# Antibody Fv edits against an Actinomycetota cytotoxin

The target was a cytotoxin from Actinomycetota, possibly a single domain of the protein. Its modelled binding site was largely helical, with contributions from a strand and loops.

Target sequence: MPYKLVLAPSFKKAYAKLGKKEQAQVENKIRQLAIDPWHPSLRVKHIRASREFECSVNMDVRIAFKFEEGHLILLLDVDHHDALLRRRTRR

Starting Fv: VH: QVQLVQSGAEVKKPGSSVKVSCKASGYTFTDYGIHWVRQAPGQGLEWIGVIFPEFGTAAYNQKFKGRATITADKSTSTAYMELSSLRSEDTAVYYCARLLFDFDLSEDDIVVWGQGTLVTVSS VL: QIQLTQSPSSLSASVGDRVTITCSASSSVSSLYWYQQKPGKAPKAWIYKTSNLASGVPSRFSGSGSGTDYTLTISSLQPEDFATYYCQQSSSFPYTFGGGTKVEIK

Backbone model:
């Protein structure tokens, strides 16, 4: 059964900065996350320094997210891989 | 220019199957889901399901689970919807569409509907 | 799944009348979409993200709402506004449509 997606304000802000092609790719990926987050093509990985996960949008761009109670995925951030990991691992 | 072009009208007998095609052009096929929506004569719109061509993953309205099969061929940029065990109440116009996603960036130019395919089920 | 209830199911009004169509969701949605459909044609995107008019939609149309309660308003009905209007949510699968509101000109 599909997850409910919740978009954090930080995710919405970062997403708005993407070009239209990247936005379409992100939309496609988050729909797949809702249906089955463990689909191999998403390349879901745990972010070692947190309880957060990342998945691949394209060669460069990643989404940060976490699982929440009530069968939810909270979308946290989207950015270039190195920049995303630096932000998500500094805690 | 974004287009979704569907296969032609079909007349089918009860108990048979129908497979409707939807050829996409004018955009990167794998960037969007292709939704299937039907409309019985004089009735409202009913969502059947969606295919995400990038993943090959489909999601279905529970009403059609077990009878509907939605697929995509990336090499031809074509989506398909097959409905089996047809009954007279399946008589409808079947649309493929790119539909809007839920958050703030989507614009009306993302929404594209095919022209519709009339499927008539009669004995 | 999220059920959308449109009201009224049909209405008949005169040119120049103000028309309001409502759409109520069984649970909260992020935003709502409206389609216009004329007989024999595929639906057209009409209002997206609750209140944004699609390209080419006259300014007499407006949309509003939040949470579970949404409206489409036509400030001064015109003959070309004869159509059926559907609301739609895409917050969760299955996507669902309202039952439609048929607008007829007296």
């Amino acid at each position: 059964m599909p997850y409910k997606l919740v978009l954090a304000p930080s995710f919405k802000k970062a997403y708005a900065k993407l070009g239209k092609k990247e936005q379409a790719q992100v939309e496609n990926k988050i729909r797949q996350l809702a249906i089955d987050p463990w689909h191999p093509s998403l390349r879901v990985k745990h972010i070692r320094a947190s309880r957060e996960f990342e998945c691949s949008v394209n060669m460069d761009v990643r989404i940060a997210f976490k699982f929440e109670e009530g069968h939810l995925i909270l979308l946290l951030d989207v950015d270039h891989h190195d920049a995303l990991l630096r932000r998500r691992t500094r805690r | 220019q974004v287009q979704l072009v569907q296969s032609g009208a079909e007349v089918k007998k009860p108990g048979s199957s129908v497979k409707v095609s939807c050829k996409a052009s004018g955009y990167t096929f794998t960037d969007y889901g292709i939704h299937w929506v039907r409309q019985a004569p004089g009735q409202g719109l009913e969502w059947i399901g969606v295919i995400f061509p990038e993943f090959g993953t489909a999601a279905y309205n529970q009403k059609f689970k077990g009878r509907a099969t939605i697929t995509a061929d990336k090499s031809t940029s074509t989506a398909y919807m097959e409905l089996s065990s047809l009954r007279s109440e399946d008589t409808a116009v079947y649309y493929c569409a790119r539909l809007l996603f839920d958050f703030d960036l989507s614009e009306d130019d993302i929404v594209v509907w095919g022209q519709g395919t009339l499927v008539t089920v009669s004995s | 799944q999220i059920q959308l209830t449109q009201s009224p199911s049909s209405l008949s009004a005169s040119v120049g009348d103000r028309v309001t169509i409502t759409c109520s969701a069984s649970s909260s949605v992020s935003s709502l979409y409206w389609y216009q459909q004329k007989p024999g044609k595929a639906p057209k995107a009409w209002i997206y993200k609750t209140s944004n008019l699609a390209s080419g939609v006259p300014s007499r149309f407006s949309g509003s709402g939040s949470g579970t309660d949404y409206t489409l308003t036509i400030s001064s009905l015109q003959p070309e506004d004869f159509a059926t209007y559907y609301c739609q949510q895409s917050s969760s699968f299955p996507y669902t449509f309202g039952g439609g509101t048929k607008v007829e000109i007296k």

All structures and outcomes here were predicted by computation, not measured. Numbering is sequential along each chain, and binder residues are marked VH or VL.

In the starting model, VH F52, T57 and A59 and VL F93 gathered around target I35, while VH F55 lay among target N28, K29, Q32 and H39. VH D31 and E54 formed salt bridges with target K21 and K29, respectively. From CDR-H3, VH F101, F103 and L105 reached target L7, Y15, I30 and R31. Each mutant was built on and compared with the reference, meaning the best design up to that point.

## 1. VH F55H and VL Y95E

In the VH F55H/VL Y95E mutant, predicted binding was weaker than in the reference. VH F55 had rested against target N28, K29, Q32, H39, S41 and L42, with a backbone hydrogen bond to H39, whereas VL Y95 had no consistent contact. The mutant could not be placed reliably. The smaller, more polar histidine may have covered this patch less well, although the new glutamate could also have contributed.

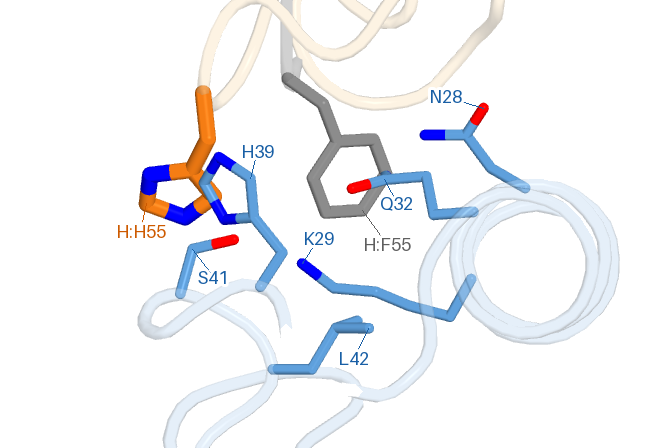
VH F55H, with the old side chain in gray, the new one in orange, and target N28, K29, Q32, H39, S41 and L42 in blue. In every panel, a dashed line is a polar contact in that particular model; only those that persist from model to model count as bonds in the text.

## 2. VH E54Q/T57R

The binder was changed by VH E54Q/T57R, and predicted binding was impaired. VH E54 had hydrogen-bonded to target N28 and paired with K29, while VH T57 had hydrogen-bonded to target Q32 and touched I35. No dependable pose emerged. Glutamine cannot form a salt bridge, and arginine adds bulk and positive charge, so either edit might have suited this surface poorly.

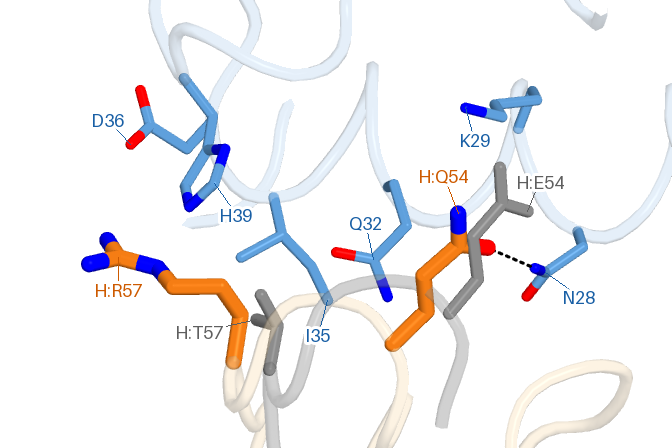
VH E54Q/T57R with target N28, K29, Q32 and I35.

## 3. VH D31Y/E54L

With VH D31Y/E54L, binding was expected to decrease relative to the reference. The edits removed the acidic partners of target K21 and K29, and leucine could not supply the side-chain hydrogen bond to target N28. Lost charge pairing was a plausible cause, but the mutant's pose was too uncertain to confirm it.

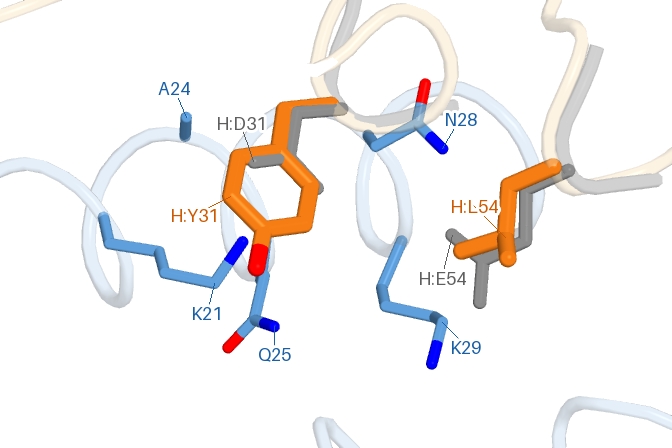
VH D31Y/E54L laid onto the reference pose, with target K21, A24, Q25, N28 and K29.

## 4. VH F52W/L105F

Next to the reference, the VH F52W/L105F mutant was predicted to bind worse. VH F52 had sat against target R31 and I35, and VH L105 against target Y15. Both replacements were larger and may have crowded the interface, though there was no trustworthy pose to check. The starting design remained the reference.

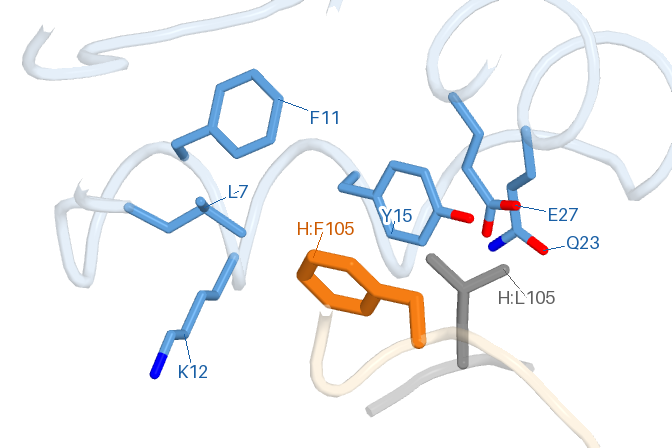
VH L105F with target L7, F11, Y15 and E27.

## 5. VH F52L/F103L

Benchmarked against the reference, VH F52L/F103L ranked far higher for predicted binding. In CDR-H2, VH L52 kept the contacts with target R31 and I35 and added Q32. In CDR-H3, VH L103 stayed on target L7 and exchanged I30 for L5. Leucine at VH 52 may have fitted the helix more closely than a rigid ring, but the edits were not tested separately. Both were carried forward.

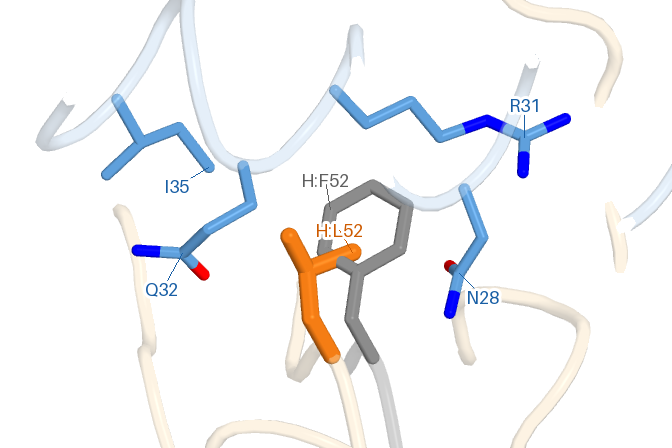
VH F52L with target N28, R31, Q32 and I35.

## 6. VH E54N and VL F93I

In the VH E54N/VL F93I mutant, the modelled hold on the target was weaker than in the reference. VH N54 only grazed target N28, losing the glutamate's hydrogen bond there and its salt bridge to K29. VL I93 met target P2 and I35, as phenylalanine had. The contacts therefore suggested that the shorter, neutral side chain at VH 54 was the likelier cause.

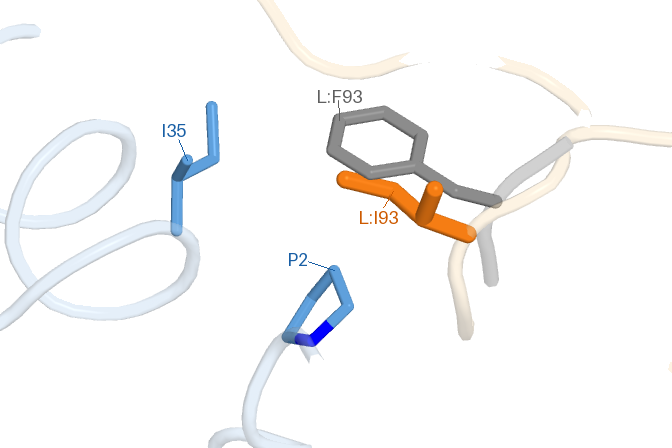
VL F93I with target P2 and I35.

## 7. VH A59M/L103A

The binder received VH A59M/L103A, and a severe impairment of predicted binding followed. VH A59 had touched target I35, and VH L103 had covered target strand residues L5 and L7. The mutant had no reliable placement. Alanine may have left that hydrophobic patch unfilled, while methionine may have been too long for the busy area around target I35.

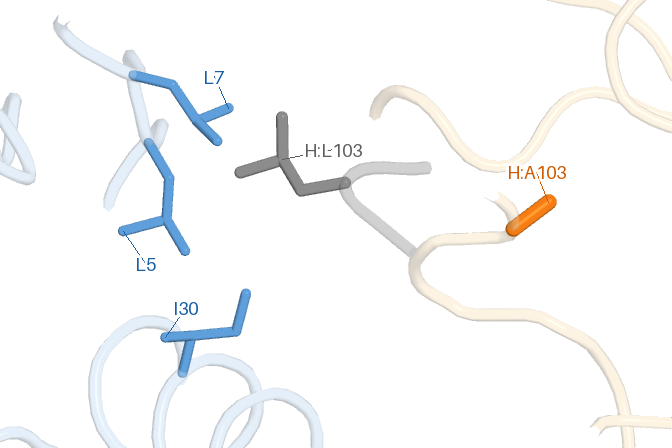
VH L103A laid onto the reference pose, with target L5, L7 and I30.

## 8. VH S106I/D108S

With VH S106I/D108S, binding was expected to stay about level with the reference. VH 106 traded a backbone hydrogen bond to target E27 for packing against it, and VH 108 went from a salt bridge with target K20 to a faint touch. Elsewhere, VH T28 gained a hydrogen bond to target K21, and VH Y32 settled against target A24. Gains and losses may have cancelled, and neither edit was kept.

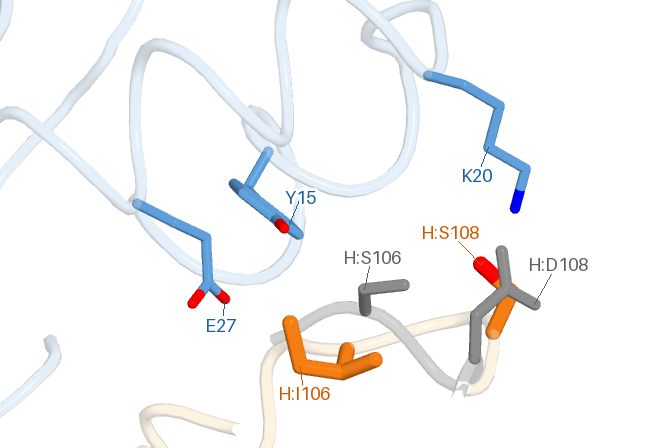
VH S106I/D108S with target Y15, K20 and E27.

## 9. VH D104L/I110V

Compared with the reference, VH D104L/I110V was predicted to bind about equally well. VH D104 had held a negative charge close to target E27, and leucine removed it while contacting target L7, Y15, E27 and I30. However, neighbouring VH L105 came off target L7 and F11, so the new packing may simply have displaced the old. VH V110 also lost the isoleucine's marginal contact with target R31. The reference was unchanged.

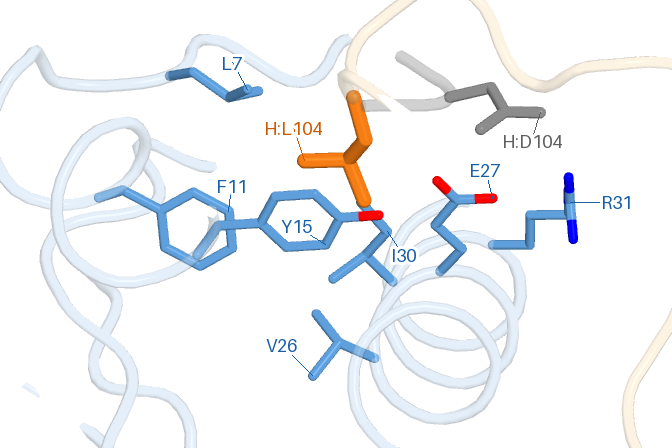
VH D104L with target L7, F11, Y15, E27, I30 and R31.

## 10. VH L52V/L105M

Set against the reference, VH L52V/L105M ranked far lower for predicted binding. VH L52 had spanned target R31, Q32 and I35. VH L105 had lain on target L7, F11 and Y15, with a backbone hydrogen bond to E27. Without a credible pose, the explanation remained tentative: valine may have been too short, or flexible methionine a poor match for the leucine's niche.

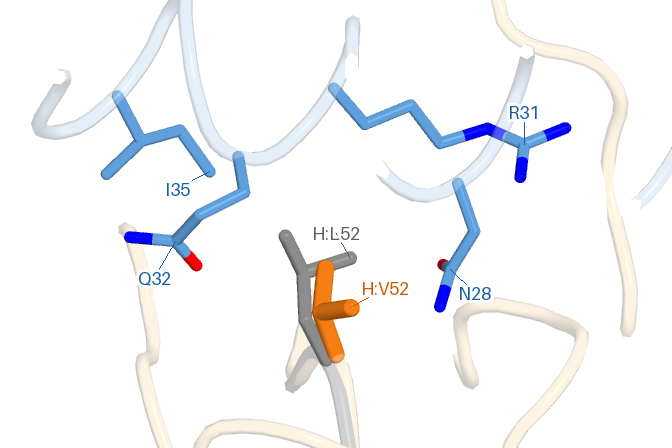
VH L52V laid onto the reference pose, with target N28, R31, Q32 and I35.

## 11. VH D31N/L103F

In the VH D31N/L103F mutant, predicted binding was stronger than in the reference. By this stage VH D31 no longer paired with target K21 and only brushed the helix, whereas VH N31 made a backbone hydrogen bond to target R31. The restored VH F103 kept target L5, left L7, and reached I30, R31 and A34.

Some packing disappeared: VH F55 left target S41, VH A59 left target I35, and VH F101 left target L5. The new hydrogen bond, the ring's broader reach, or both apparently outweighed this. Both edits entered the reference.

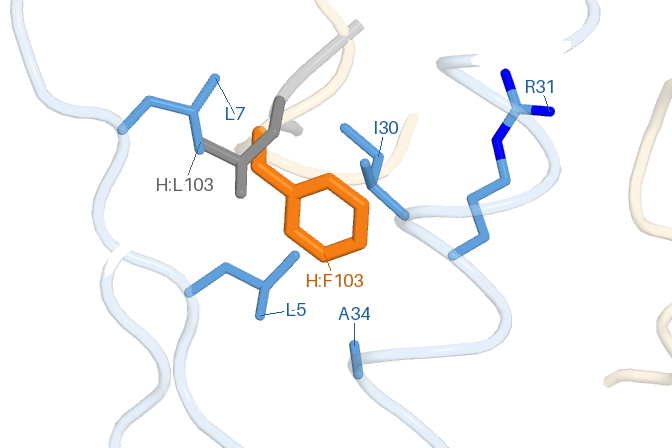
VH L103F with target L5, L7, I30, R31 and A34.

## 12. VL S91Y/Y95W

The binder was changed by VL S91Y/Y95W, and predicted binding was enhanced. Neither CDR-L3 position had engaged the target consistently. VL Y91 now lay against target K4 and made a backbone hydrogen bond to it, plausibly because an aromatic ring suits the long aliphatic stem of lysine. VL W95 still had no lasting contact, although an indirect effect on loop shape could not be excluded. Both edits were retained.

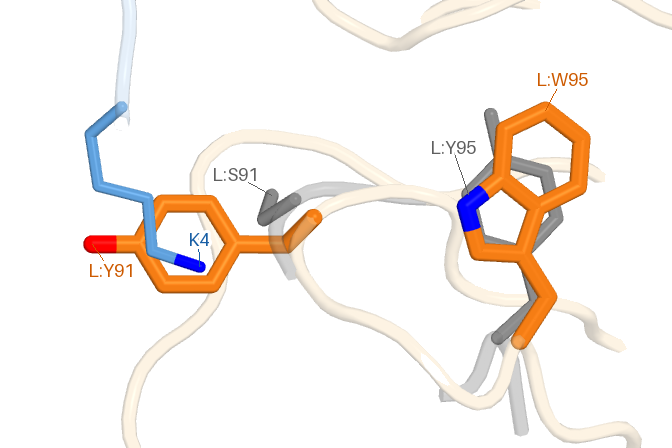
VL S91Y/Y95W with target K4.

## 13. VH F55Y/S106I

After VH F55Y/S106I, binding was expected to remain roughly level with the reference. VH Y55 preserved most of the phenylalanine's contacts, including the backbone hydrogen bond to target H39, but exchanged K29 for S41. VH I106 kept the backbone hydrogen bond to target E27 and replaced the side-chain one with packing. VH E54 lost its bonds to target N28 and K29, and the contacts did not explain why this cost so little. The edits were not adopted.

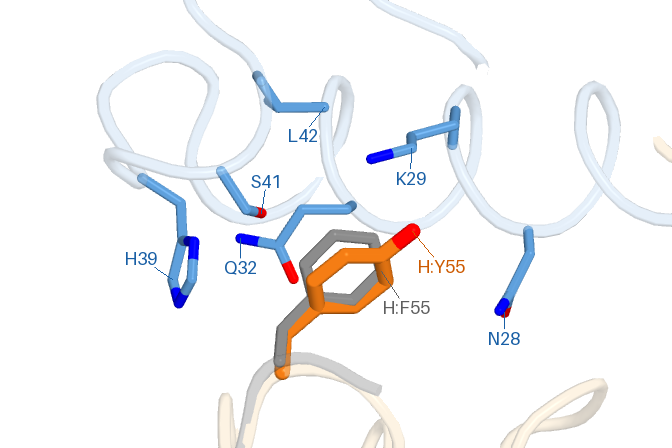
VH F55Y with target N28, K29, Q32, H39 and S41.

## 14. VH L52I/L105I

Next to the reference, VH L52I/L105I was predicted to bind far worse. VH I52 held target I35 but lost R31 and Q32. VH I105 stayed on target L7 and Y15 but lost the backbone hydrogen bond to E27.

The disturbance spread: VH F55 lost target N28 and its backbone bond to H39, and VH S106 lost a hydrogen bond to target E27. VH D109 gained a salt bridge with target R31 but approached the like-charged E27. Since leucine and isoleucine are isomers, branching next to the backbone was probably the problem at one or both positions.

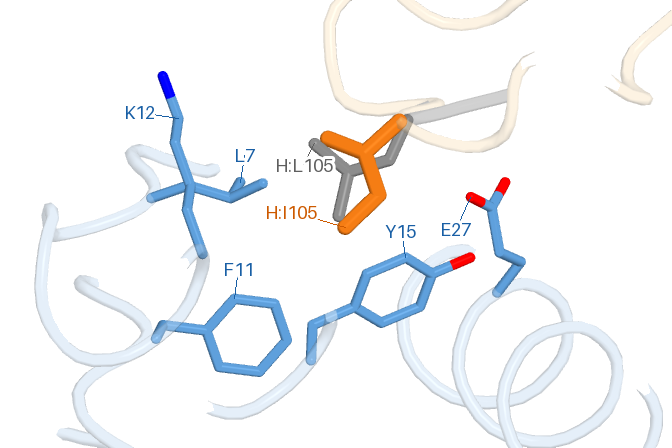
VH L105I with target L7, F11, Y15 and E27.

## 15. VH L52D/I110E

Benchmarked against the reference, VH L52D/I110E ranked far lower for predicted binding. VH L52 had covered target R31, Q32 and I35, and VH I110 had skimmed target E27 and R31, but neither acidic replacement found a stable partner. The pose shifted, VH E54 parted from target K29, and VH F55 lost target N28 and its backbone bond to H39. Despite the nearby arginine, the surface facing VH 52 seemed to favor nonpolar packing over charge.

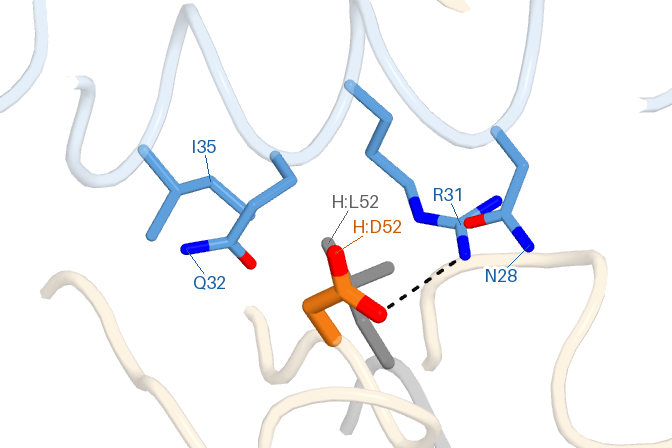
VH L52D with target N28, R31, Q32 and I35.

## The best design and what the target favored

Mutant 12 was the best overall and ranked far above the start for predicted binding, with a confidently modelled interface. It differed from the start by VH D31N/F52L and VL S91Y/Y95W.

Final Fv: VH: QVQLVQSGAEVKKPGSSVKVSCKASGYTFTNYGIHWVRQAPGQGLEWIGVILPEFGTAAYNQKFKGRATITADKSTSTAYMELSSLRSEDTAVYYCARLLFDFDLSEDDIVVWGQGTLVTVSS VL: QIQLTQSPSSLSASVGDRVTITCSASSSVSSLYWYQQKPGKAPKAWIYKTSNLASGVPSRFSGSGSGTDYTLTISSLQPEDFATYYCQQSYSFPWTFGGGTKVEIK

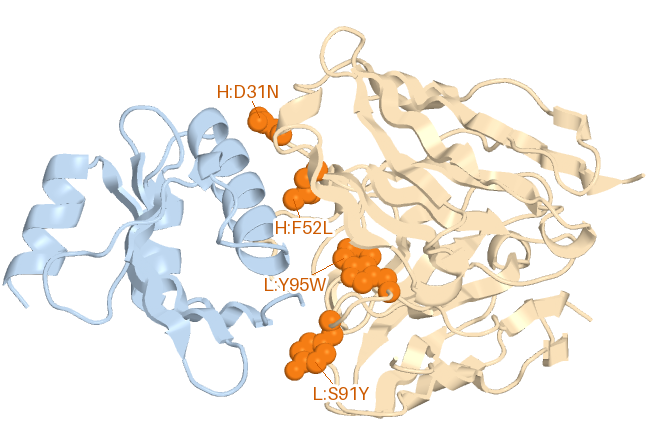
The final complex, with the target in pale blue, the binder in pale orange, and side chains that differ from the start as orange spheres.

Because edits came in pairs, preferences at single positions remained inferences. In CDR-H2, the predictions favored leucine at VH 52 against target R31, Q32 and I35, glutamate at VH 54 near target K29, and phenylalanine or tyrosine at VH 55, with VH T57 bonding to target Q32. In CDR-H3, they favored a substantial hydrophobic side chain at VH 103 and leucine at VH 105 against target L7 and Y15. VH N31 at target R31, VL Y91 on target K4 (introduced with VL W95), and VL F93 on target P2 and I35 extended the preferred interface.

The predictions argued against removing the acid at VH 54, cutting VH 103 to alanine, replacing VH L105, or placing tryptophan, aspartate or a β-branched residue at VH 52. Extra hydrophobicity at VH 104 or 106 was tolerated but came with no predicted gain.